This site asks an antibody to bind a surface rich in acid while also covering the greasy side chains scattered among the charges. The target is 2-amino-4-hydroxy-6-hydroxymethyldihydropteridine pyrophosphokinase from Bacteroidota, an enzyme of folate synthesis, and the binder is an Fv. Every structure and binding outcome here comes from prediction, and none has been measured.

Target sequence: MNTAIVMLGSNYNKEDNIEIAKAKLNEYFEILRESSLMHTEPIGQKYKTKFLNQAVQLFSDESARDTIRHFKNIENDLGRSAQTNIAGVVPIDIDLIFWNGKQKRSDYDKYDFVKQCVDEIIDRSKFKIQD

Starting Fv: VH: EVQLVESGGGLVQPGGSLRLSCAASGFTVSDSLMSWVRQAPGKGLEWVASIRAGYDTTDYADSVKGRFTISADTSKNTAYLQMNSLRAEDTAVYYCARVGEPFGPLDLWGQGTLVTVSS VL: DIQMTQSPSSLSASVGDRVTITCRASQDIESKLAWYQQKPGKAPKLLIYSASTLQSGVPSRFSGSGSGTDFTLTISSLQPEDFATYYCQQKYRRLFTFGQGTKVEIK

Here is the predicted structure of the unmutated complex.
């Protein structure tokens, strides 16, 4: 049994796409905790609309690779494509931040909104960060 | 010794309520996914509900949603099934089981408790 | 929802026979399947998990095979104590589904 913390982000149909993504995640994984939703300005010059973000904690009985494969499939199902990517439209991003307490993305250290969302979950759960 | 012991079954009229208990020993309920599975007389196995006790997250079969509530008291190492608005078709032996890994085999079962819903 | 269909619903066999029970899932469940034995008046007992992994303490005459949608439980040489009902079970998603069961009778 594996514990993951993931960040959800969307700049298009934001609330609907986050709820749909969580429903799809919940078909494969047990969602244990959710952070508050957080609005942020886009990062970089590619994206022109504000994002809505949320962290979730999951249990997965699959490998990290297969878990990420489900994330990619959900992103594609909600409309991720070369065309939306060029247009700066993100229906949904699902990023693995921690796996079994091991950090997988620098975003946690780099962006205040990632740290704030993830810390809401860490403070309320048995999840422990490993170095 | 690792075991599960169910209690609380009995005879109840339609529309009535019962609360089943599943006392665990030899392992920690708060670290486990616990499940209730029922079997009507002469019939097969039917999953009813599951709880990840340490997080209080639950799932229910459609046939019991809104009527049954699974819960756990981690200080007593015990899971519960509150059954309300009971119907004749809820008559069954109710088993408590631990959900194992990988991929959810039920690796530990209690001996079951009989619930009879009859006028 | 994923439906699990077992066949046959019952069978009779002699001691020493090779017995084969099948289970079909309504969609691809990879290898996320378990088999159980249940004797009359008793709780089910886990035999096989992950489609083919034998649970500790289960006799080696039991074996499982298959992946995707089609799965098989085999008893290589039926013994008198194998009189029971056998169930398959999946948990590919969050919900559990059992097959209807296969009753094995020994003559």
């Amino acid at each position: 049994m594996n514990t993951a913390i993931v960040m959800l982000g969307s700049n298009y149909n934001k609330e609907d796409n986050i709820e749909i993504a969580k429903a799809k995640l919940n078909e494969y994984f047990e969602i244990l905790r959710e952070s508050s939703l957080m609005h942020t300005e886009p990062i970089g010059q590619k994206y022109k609309t504000k994002f809505l973000n949320q962290a979730v904690q999951l249990f997965s009985d699959e490998s990290a690779r297969d878990t990420i494969r489900h994330f990619k499939n959900i992103e594609n199902d909600l409309g991720r494509s070369a065309q939306t990517n060029i247009a700066g439209v993100v229906p949904i991003d699902i990023d693995l931040i921690f796996w079994n307490g091991k950090q997988k993305r620098s975003d946690y250290d780099k962006y205040d909104f990632v740290k704030q969302c993830v810390d809401e979950i860490i403070d309320r759960s048995k999840f422990k960060i490993q170095d | 010794e690792v075991q599960l012991v169910e209690s609380g079954g009995g005879l109840v009229q339609p529309g009535g309520s019962l609360r089943l208990s599943c006392a665990a020993s030899g392992f920690t309920v708060s670290d486990s996914l616990m499940s209730w599975v029922r079997q009507a007389p002469g019939k097969g196995l039917e999953w009813v509900a599951s709880i990840r006790a340490g997080y209080d997250t639950t799932d229910y079969a459609d046939s019991v949603k809104g009527r049954f509530t699974i819960s756990a008291d981690t200080s007593k190492n015990t899971a519960y099934l509150q059954m309300n608005s009971l119907r004749a078709e809820d008559t069954a032996v109710y088993y408590c089981a631990r959900v194992g890994e990988p991929f959810g085999p039920l690796d530990l079962w209690g001996q079951g408790t009989l619930v009879t819903v009859s006028s | 929802d994923i439906q699990m269909t077992q066949s046959p619903s019952s069978l009779s066999a002699s001691v020493g026979d090779r017995v084969t029970i099948t289970c079909r899932a309504s969609q691809d469940i990879e290898s996320k399947l378990a088999w159980y034995q249940q004797k009359p008046g008793k709780a089910p007992k886990l035999l096989i998990y992950s489609a083919s992994t034998l649970q500790s303490g289960v006799p080696s005459r039991f074996s499982g095979s298959g992946s995707g949608t089609d799965f098989t439980l085999t008893i290589s040489s039926l013994q008198p104590e194998d009189f029971a009902t056998y169930y398959c079970q999946q948990k590919y998603r969050r919900l559990f589904t059992f097959g209807q069961g296969t009753k094995v009778e020994i003559k």

Binder residues are marked HC or LC for heavy or light chain, and are numbered sequentially along each chain. Unmarked residues belong to the target.

At the outset, HC R52 and LC K32 form salt bridges with E30 and E62, and HC Y55 lies against L32 and F59. LC R93 and LC R94 meet the helix end and loop running from N26 to F29.

## Step 1: HC 29

When it comes to HC V29->I, predicted binding gets better. Neither side chain at this CDR-H1 position makes a lasting contact with the target, so the interface offers no explanation. The extra methyl group may help settle the loop from within. The isoleucine is carried forward.

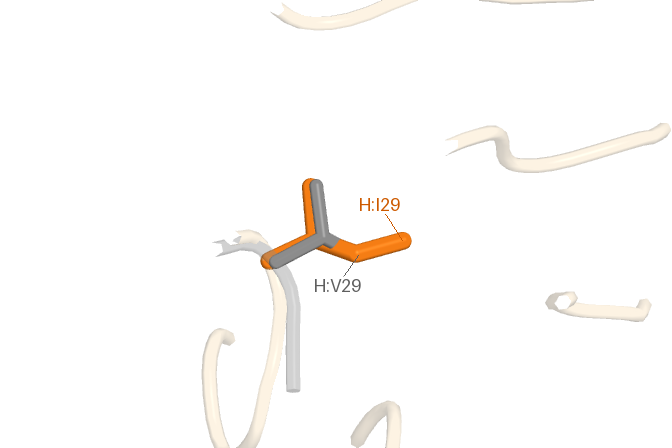
HC V29->I, with no target residue near enough to draw; in the close-ups the old side chain is gray, the new one orange and target residues blue. Only one of the repeated predictions is pictured each time, with dashes for its possible hydrogen bonds; the text counts only contacts that most of the models share.

## Step 2: HC 57, LC 93 and LC 94

Incorporating HC T57->L/LC R93->K/LC R94->K is expected to boost affinity greatly. In CDR-H2, the threonine only grazes the strand from E30 to L32, whereas leucine rests against E30, L32 and F59, a sensible match for a largely nonpolar patch.

In CDR-L3, LC K93 keeps the salt bridge to E27 and the contact with Y28, but gives up arginine's hydrogen bond to that tyrosine. LC K94 retains the main-chain hydrogen bond with E27 and adds bonds to the N26 side chain and the backbones of N26 and F29. Elsewhere, HC R52 gains a salt bridge to D61, and HC D31 reaches M1. All three swaps stay, though we cannot divide the credit among them.

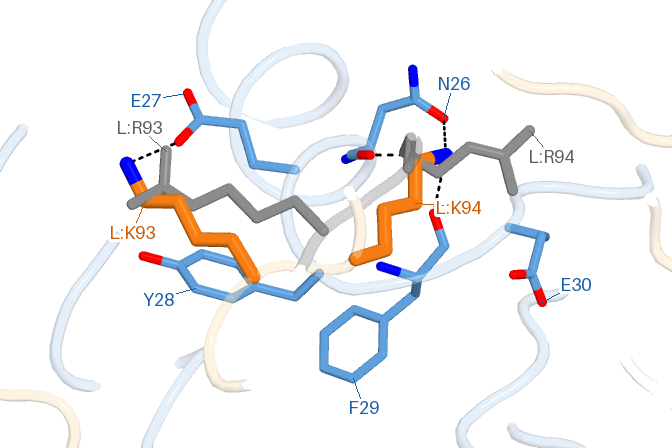
LC R93->K/LC R94->K beside target residues N26 to E30.

## Step 3: LC 94

Next is LC K94->Y, a large predicted regression from the best design so far. The variant cannot be placed reliably on the target, so there are no new contacts to read. Lysine brings a slim, charged donor to the backbone carbonyls at the end of the helix, and a rigid, neutral ring probably cannot do that job. The lysine stays.

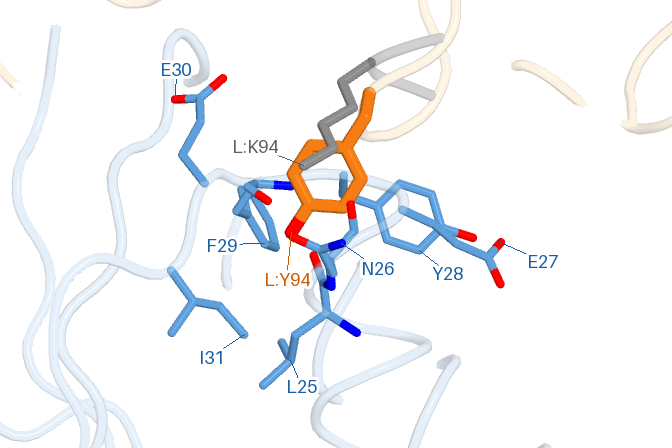
LC K94->Y laid onto the earlier design's pose, with target residues L25 to I31.

## Step 4: HC 103

The HC F103->D variant's predicted affinity rises above that of the best design so far. Both residues at this CDR-H3 position make a backbone-to-backbone hydrogen bond with D61, which needs no ring. The aspartate also brings negative charge close to E62 and D66, ordinarily a liability, so the contacts do not account for the gain. Perhaps a small polar residue suits the loop's shape or its exposure to water. The aspartate is adopted.

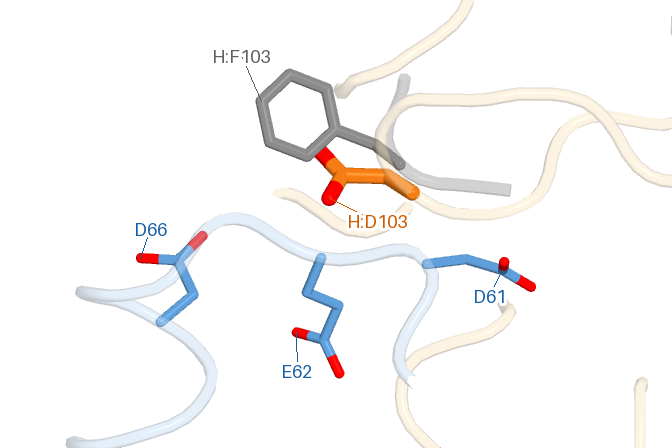
HC F103->D near D61, E62 and D66.

## Step 5: HC 31, HC 99 and LC 92

With HC D31->R/HC V99->Y/LC Y92->W, modelled binding gets worse. The arginine still touches M1, and the tryptophan lies against Y28 and H70 as the tyrosine does. HC Y99 loses valine's glancing contact with D61, and nearby HC E101 also comes away from D61. Added bulk may disturb CDR-H3, but no single swap can be blamed, and none is kept.

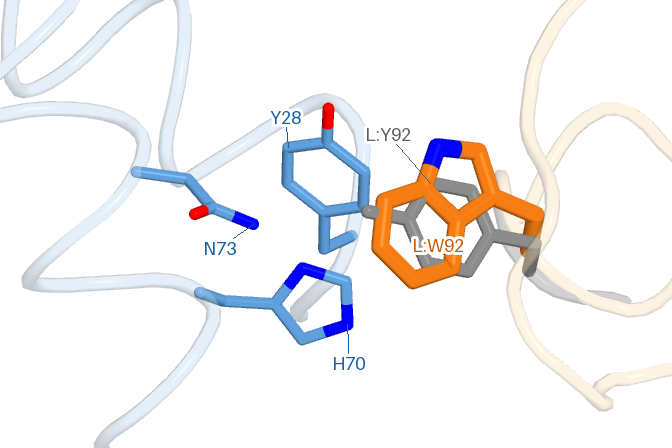
LC Y92->W beside Y28, H70 and N73.

## Step 6: HC 52, HC 55 and LC 32

Incorporating HC R52->K/HC Y55->R/LC K32->Q should reduce affinity sharply, by prediction, and leaves no dependable model of the complex. These swaps alter much of the interface at once. HC R52 bridges E30 and D61, HC Y55 covers M1, L32 and F59, and LC K32 pairs with E62 and D66. Glutamine cannot form those salt bridges, and arginine puts charge on a greasy patch, so there are several plausible causes. All three are discarded.

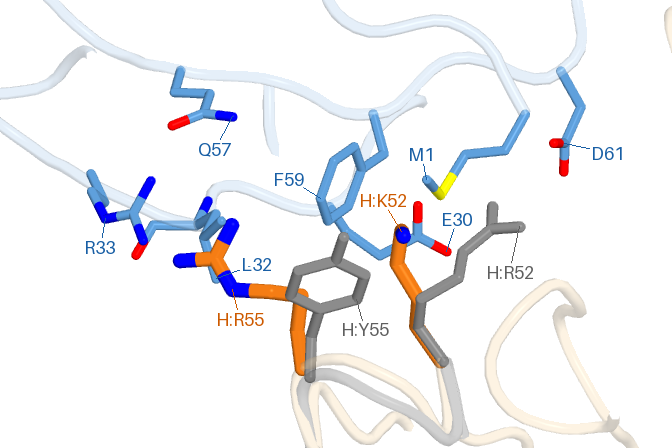
HC R52->K/HC Y55->R laid onto the earlier design's pose, with target residues including M1, E30, L32, F59 and D61.

## Step 7: HC 57

For HC L57->D, the computed result is a steep fall from the best design so far, with no trustworthy binding geometry. Leucine sits against L32, F59 and E30. A carboxylate there would likely shed water without compensation from the hydrophobic residues, and be repelled by the glutamate as well. Leucine is retained.

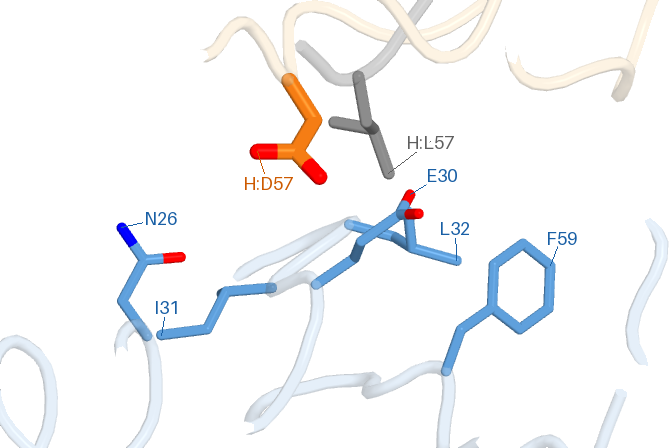
HC L57->D with N26, E30, I31, L32 and F59.

## Step 8: HC 31, HC 33 and HC 103

The HC D31->F/HC L33->I/HC D103->E variant's affinity probably sinks far below the best design so far, as the prediction finds no convincing complex. Phenylalanine puts a large ring where aspartate meets M1, and isoleucine moves a branch toward the backbone where leucine skims E30 and D61. Glutamate could push its charge nearer E62 and D66. Any of these might be responsible, and the set is dropped.

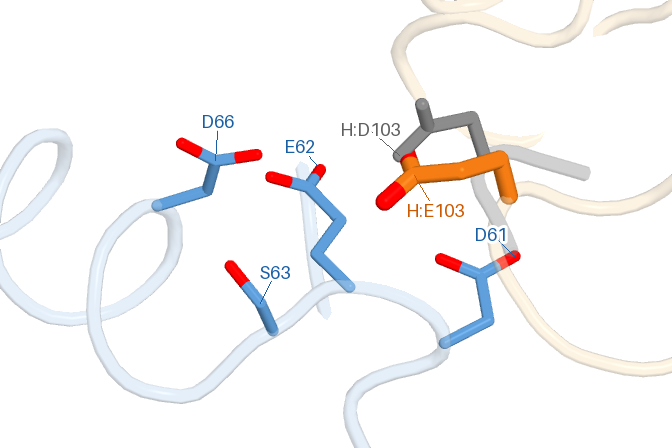
HC D103->E near D61, E62, S63 and D66.

## Step 9: HC 31

As for HC D31->L, predicted binding gets much worse. Leucine might seem a natural partner for methionine, yet it only brushes M1, where aspartate makes firm contact. HC Y55 loses its hold on M1 too. The short polar side chain may help seat the target's N-terminus, although these modest changes hardly explain so large a drop. Aspartate remains.

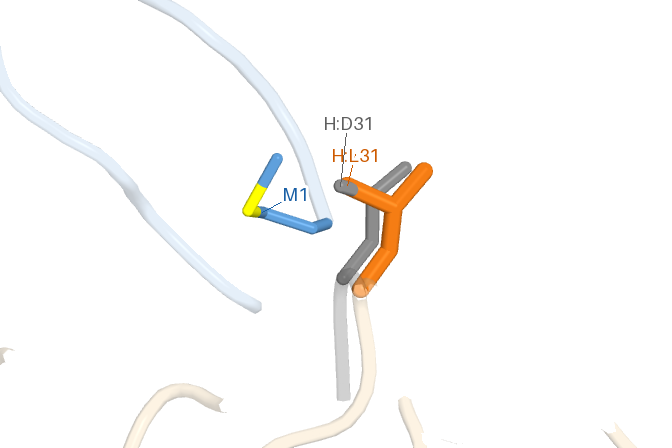
HC D31->L next to M1.

## Step 10: HC 55, HC 57 and LC 92

Incorporating HC Y55->R/HC L57->I/LC Y92->F is predicted to cut affinity heavily. Both HC replacements still reach F59 but lose L32, and the arginine also loses M1. LC F92 preserves the contacts with Y28 and H70. E30 trades its salt bridge with HC R52 for one with LC K94. Uncovering the hydrophobic patch is a likely cause, though the swaps are not separated here. None goes forward.

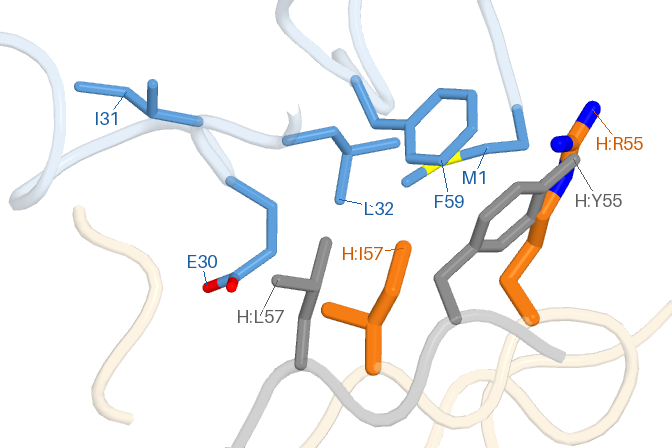
HC Y55->R/HC L57->I with M1, E30, I31, L32 and F59.

## Step 11: HC 33

HC L33->W comes out as a major predicted setback against the best design so far, and the antibody no longer finds a credible position on the target. Leucine makes only light contact with E30 and D61, but that need not mean there is room to spare. An indole may crowd these acids or their partner, HC R52. The swap is rejected.

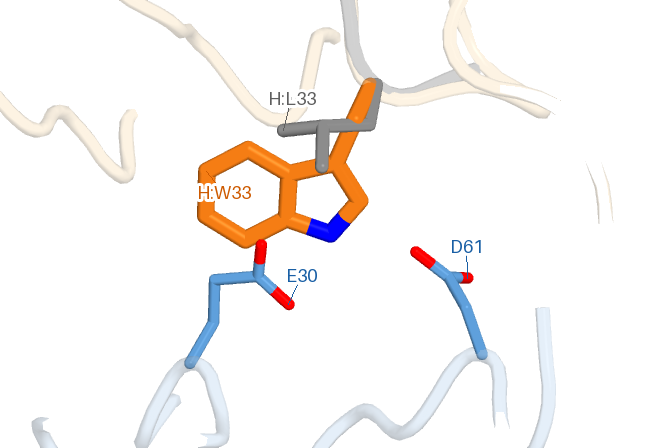
HC L33->W laid onto the earlier design's pose, with E30 and D61.

## Step 12: LC 92

The LC Y92->H variant's computed affinity falls well below that of the best design so far. Histidine keeps the contact with Y28 but no longer reaches H70. LC K32 now hydrogen-bonds to H70 and loses its salt bridge with D66. Tyrosine, phenylalanine and tryptophan all span Y28 and H70, suggesting that imidazole is too small or too polar for this spot. Tyrosine is kept.

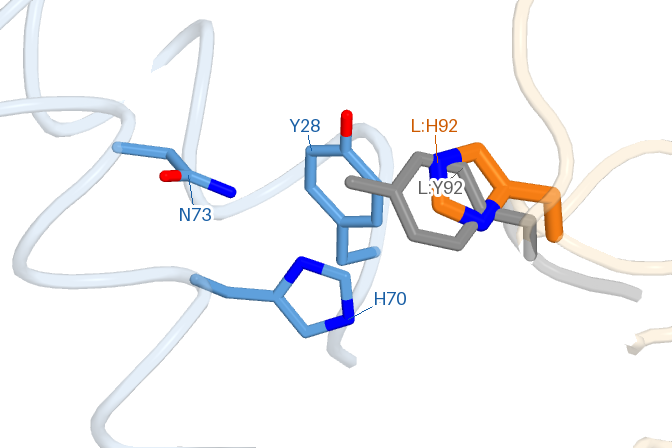
LC Y92->H beside Y28, H70 and N73.

## Step 13: HC 57, HC 99 and HC 103

Turning to HC L57->Y/HC V99->I/HC D103->S, modelled binding gets far worse. The tyrosine touches E30 but misses L32 and F59, and the isoleucine has no stable target contact. The serine loses the backbone hydrogen bond to D61 and merely skims that residue. HC R52 also loses its bridge to D61, while HC D31 and HC Y55 let go of M1. The HC side seems to loosen as a whole, with no one swap identifiable as the cause. The set is discarded.

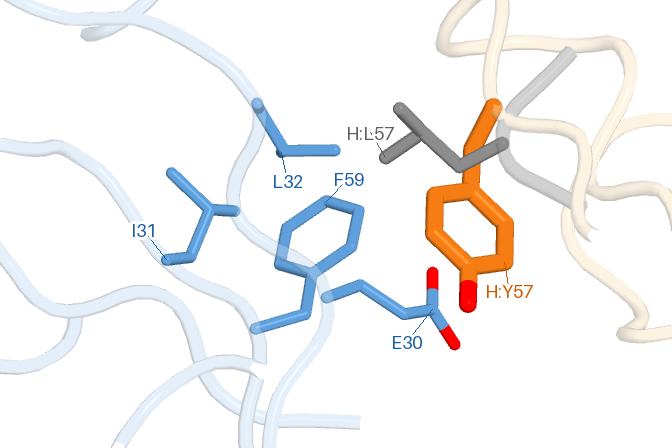
HC L57->Y with E30, I31, L32 and F59.

## Step 14: HC 52

Incorporating HC R52->K alone is expected to lower affinity drastically, and no reliable complex emerges. Arginine lies against M1 and F59 while bridging E30 and D61. Lysine has the same charge, but probably lacks the reach and the broad, flat donor group to serve both acids. This swap could by itself account for the loss in step 6. Arginine stays.

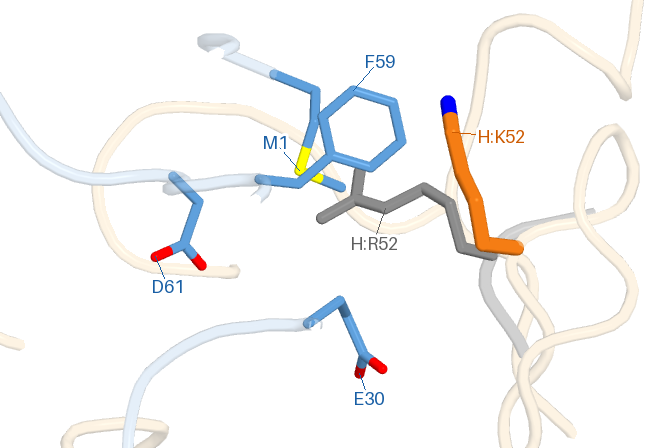
HC R52->K among M1, E30, F59 and D61.

## The resulting design

The best design overall is the one from step 4, carrying HC V29->I/HC T57->L/HC F103->D/LC R93->K/LC R94->K. It is predicted to bind far better than the starting Fv, with a confidently modelled interface.

Final Fv: VH: EVQLVESGGGLVQPGGSLRLSCAASGFTISDSLMSWVRQAPGKGLEWVASIRAGYDLTDYADSVKGRFTISADTSKNTAYLQMNSLRAEDTAVYYCARVGEPDGPLDLWGQGTLVTVSS VL: DIQMTQSPSSLSASVGDRVTITCRASQDIESKLAWYQQKPGKAPKLLIYSASTLQSGVPSRFSGSGSGTDFTLTISSLQPEDFATYYCQQKYKKLFTFGQGTKVEIK

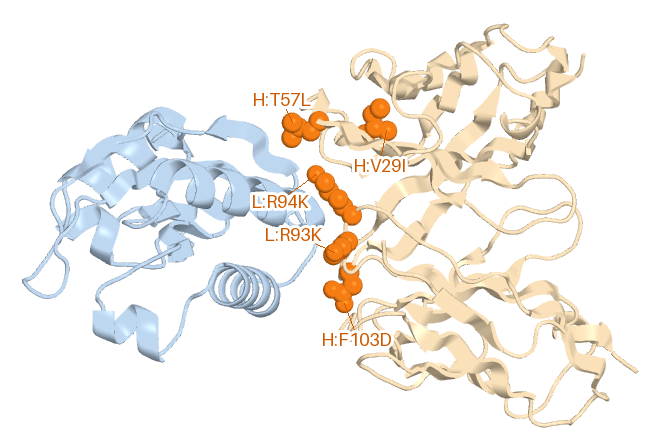
The final complex, with the target pale blue, the binder pale orange and side chains that differ from the start as orange spheres.

## What this target wants

The predictions favor positive charges of the right shape: arginine at HC 52 between E30 and D61, and lysine at LC 94 against the helix end. Lysines at LC 93 and LC 32 complete the pairing with E27, E62 and D66, though neither is tested alone.

They also favor keeping L32 and F59 covered by HC L57 and HC Y55, and Y28 and H70 by tyrosine at LC 92. Aspartate is preferred at HC 31, beside M1, and at HC 103, whose backbone bonds to D61 despite the acids nearby. Isoleucine at HC 29 appears to help indirectly.

The swaps to avoid, on these predictions, are an acid at HC 57, bulky rings at HC 33 or LC 94, leucine at HC 31, histidine at LC 92 and lysine at HC 52. On this acidic surface, the fit of each side chain seems to matter as much as its charge.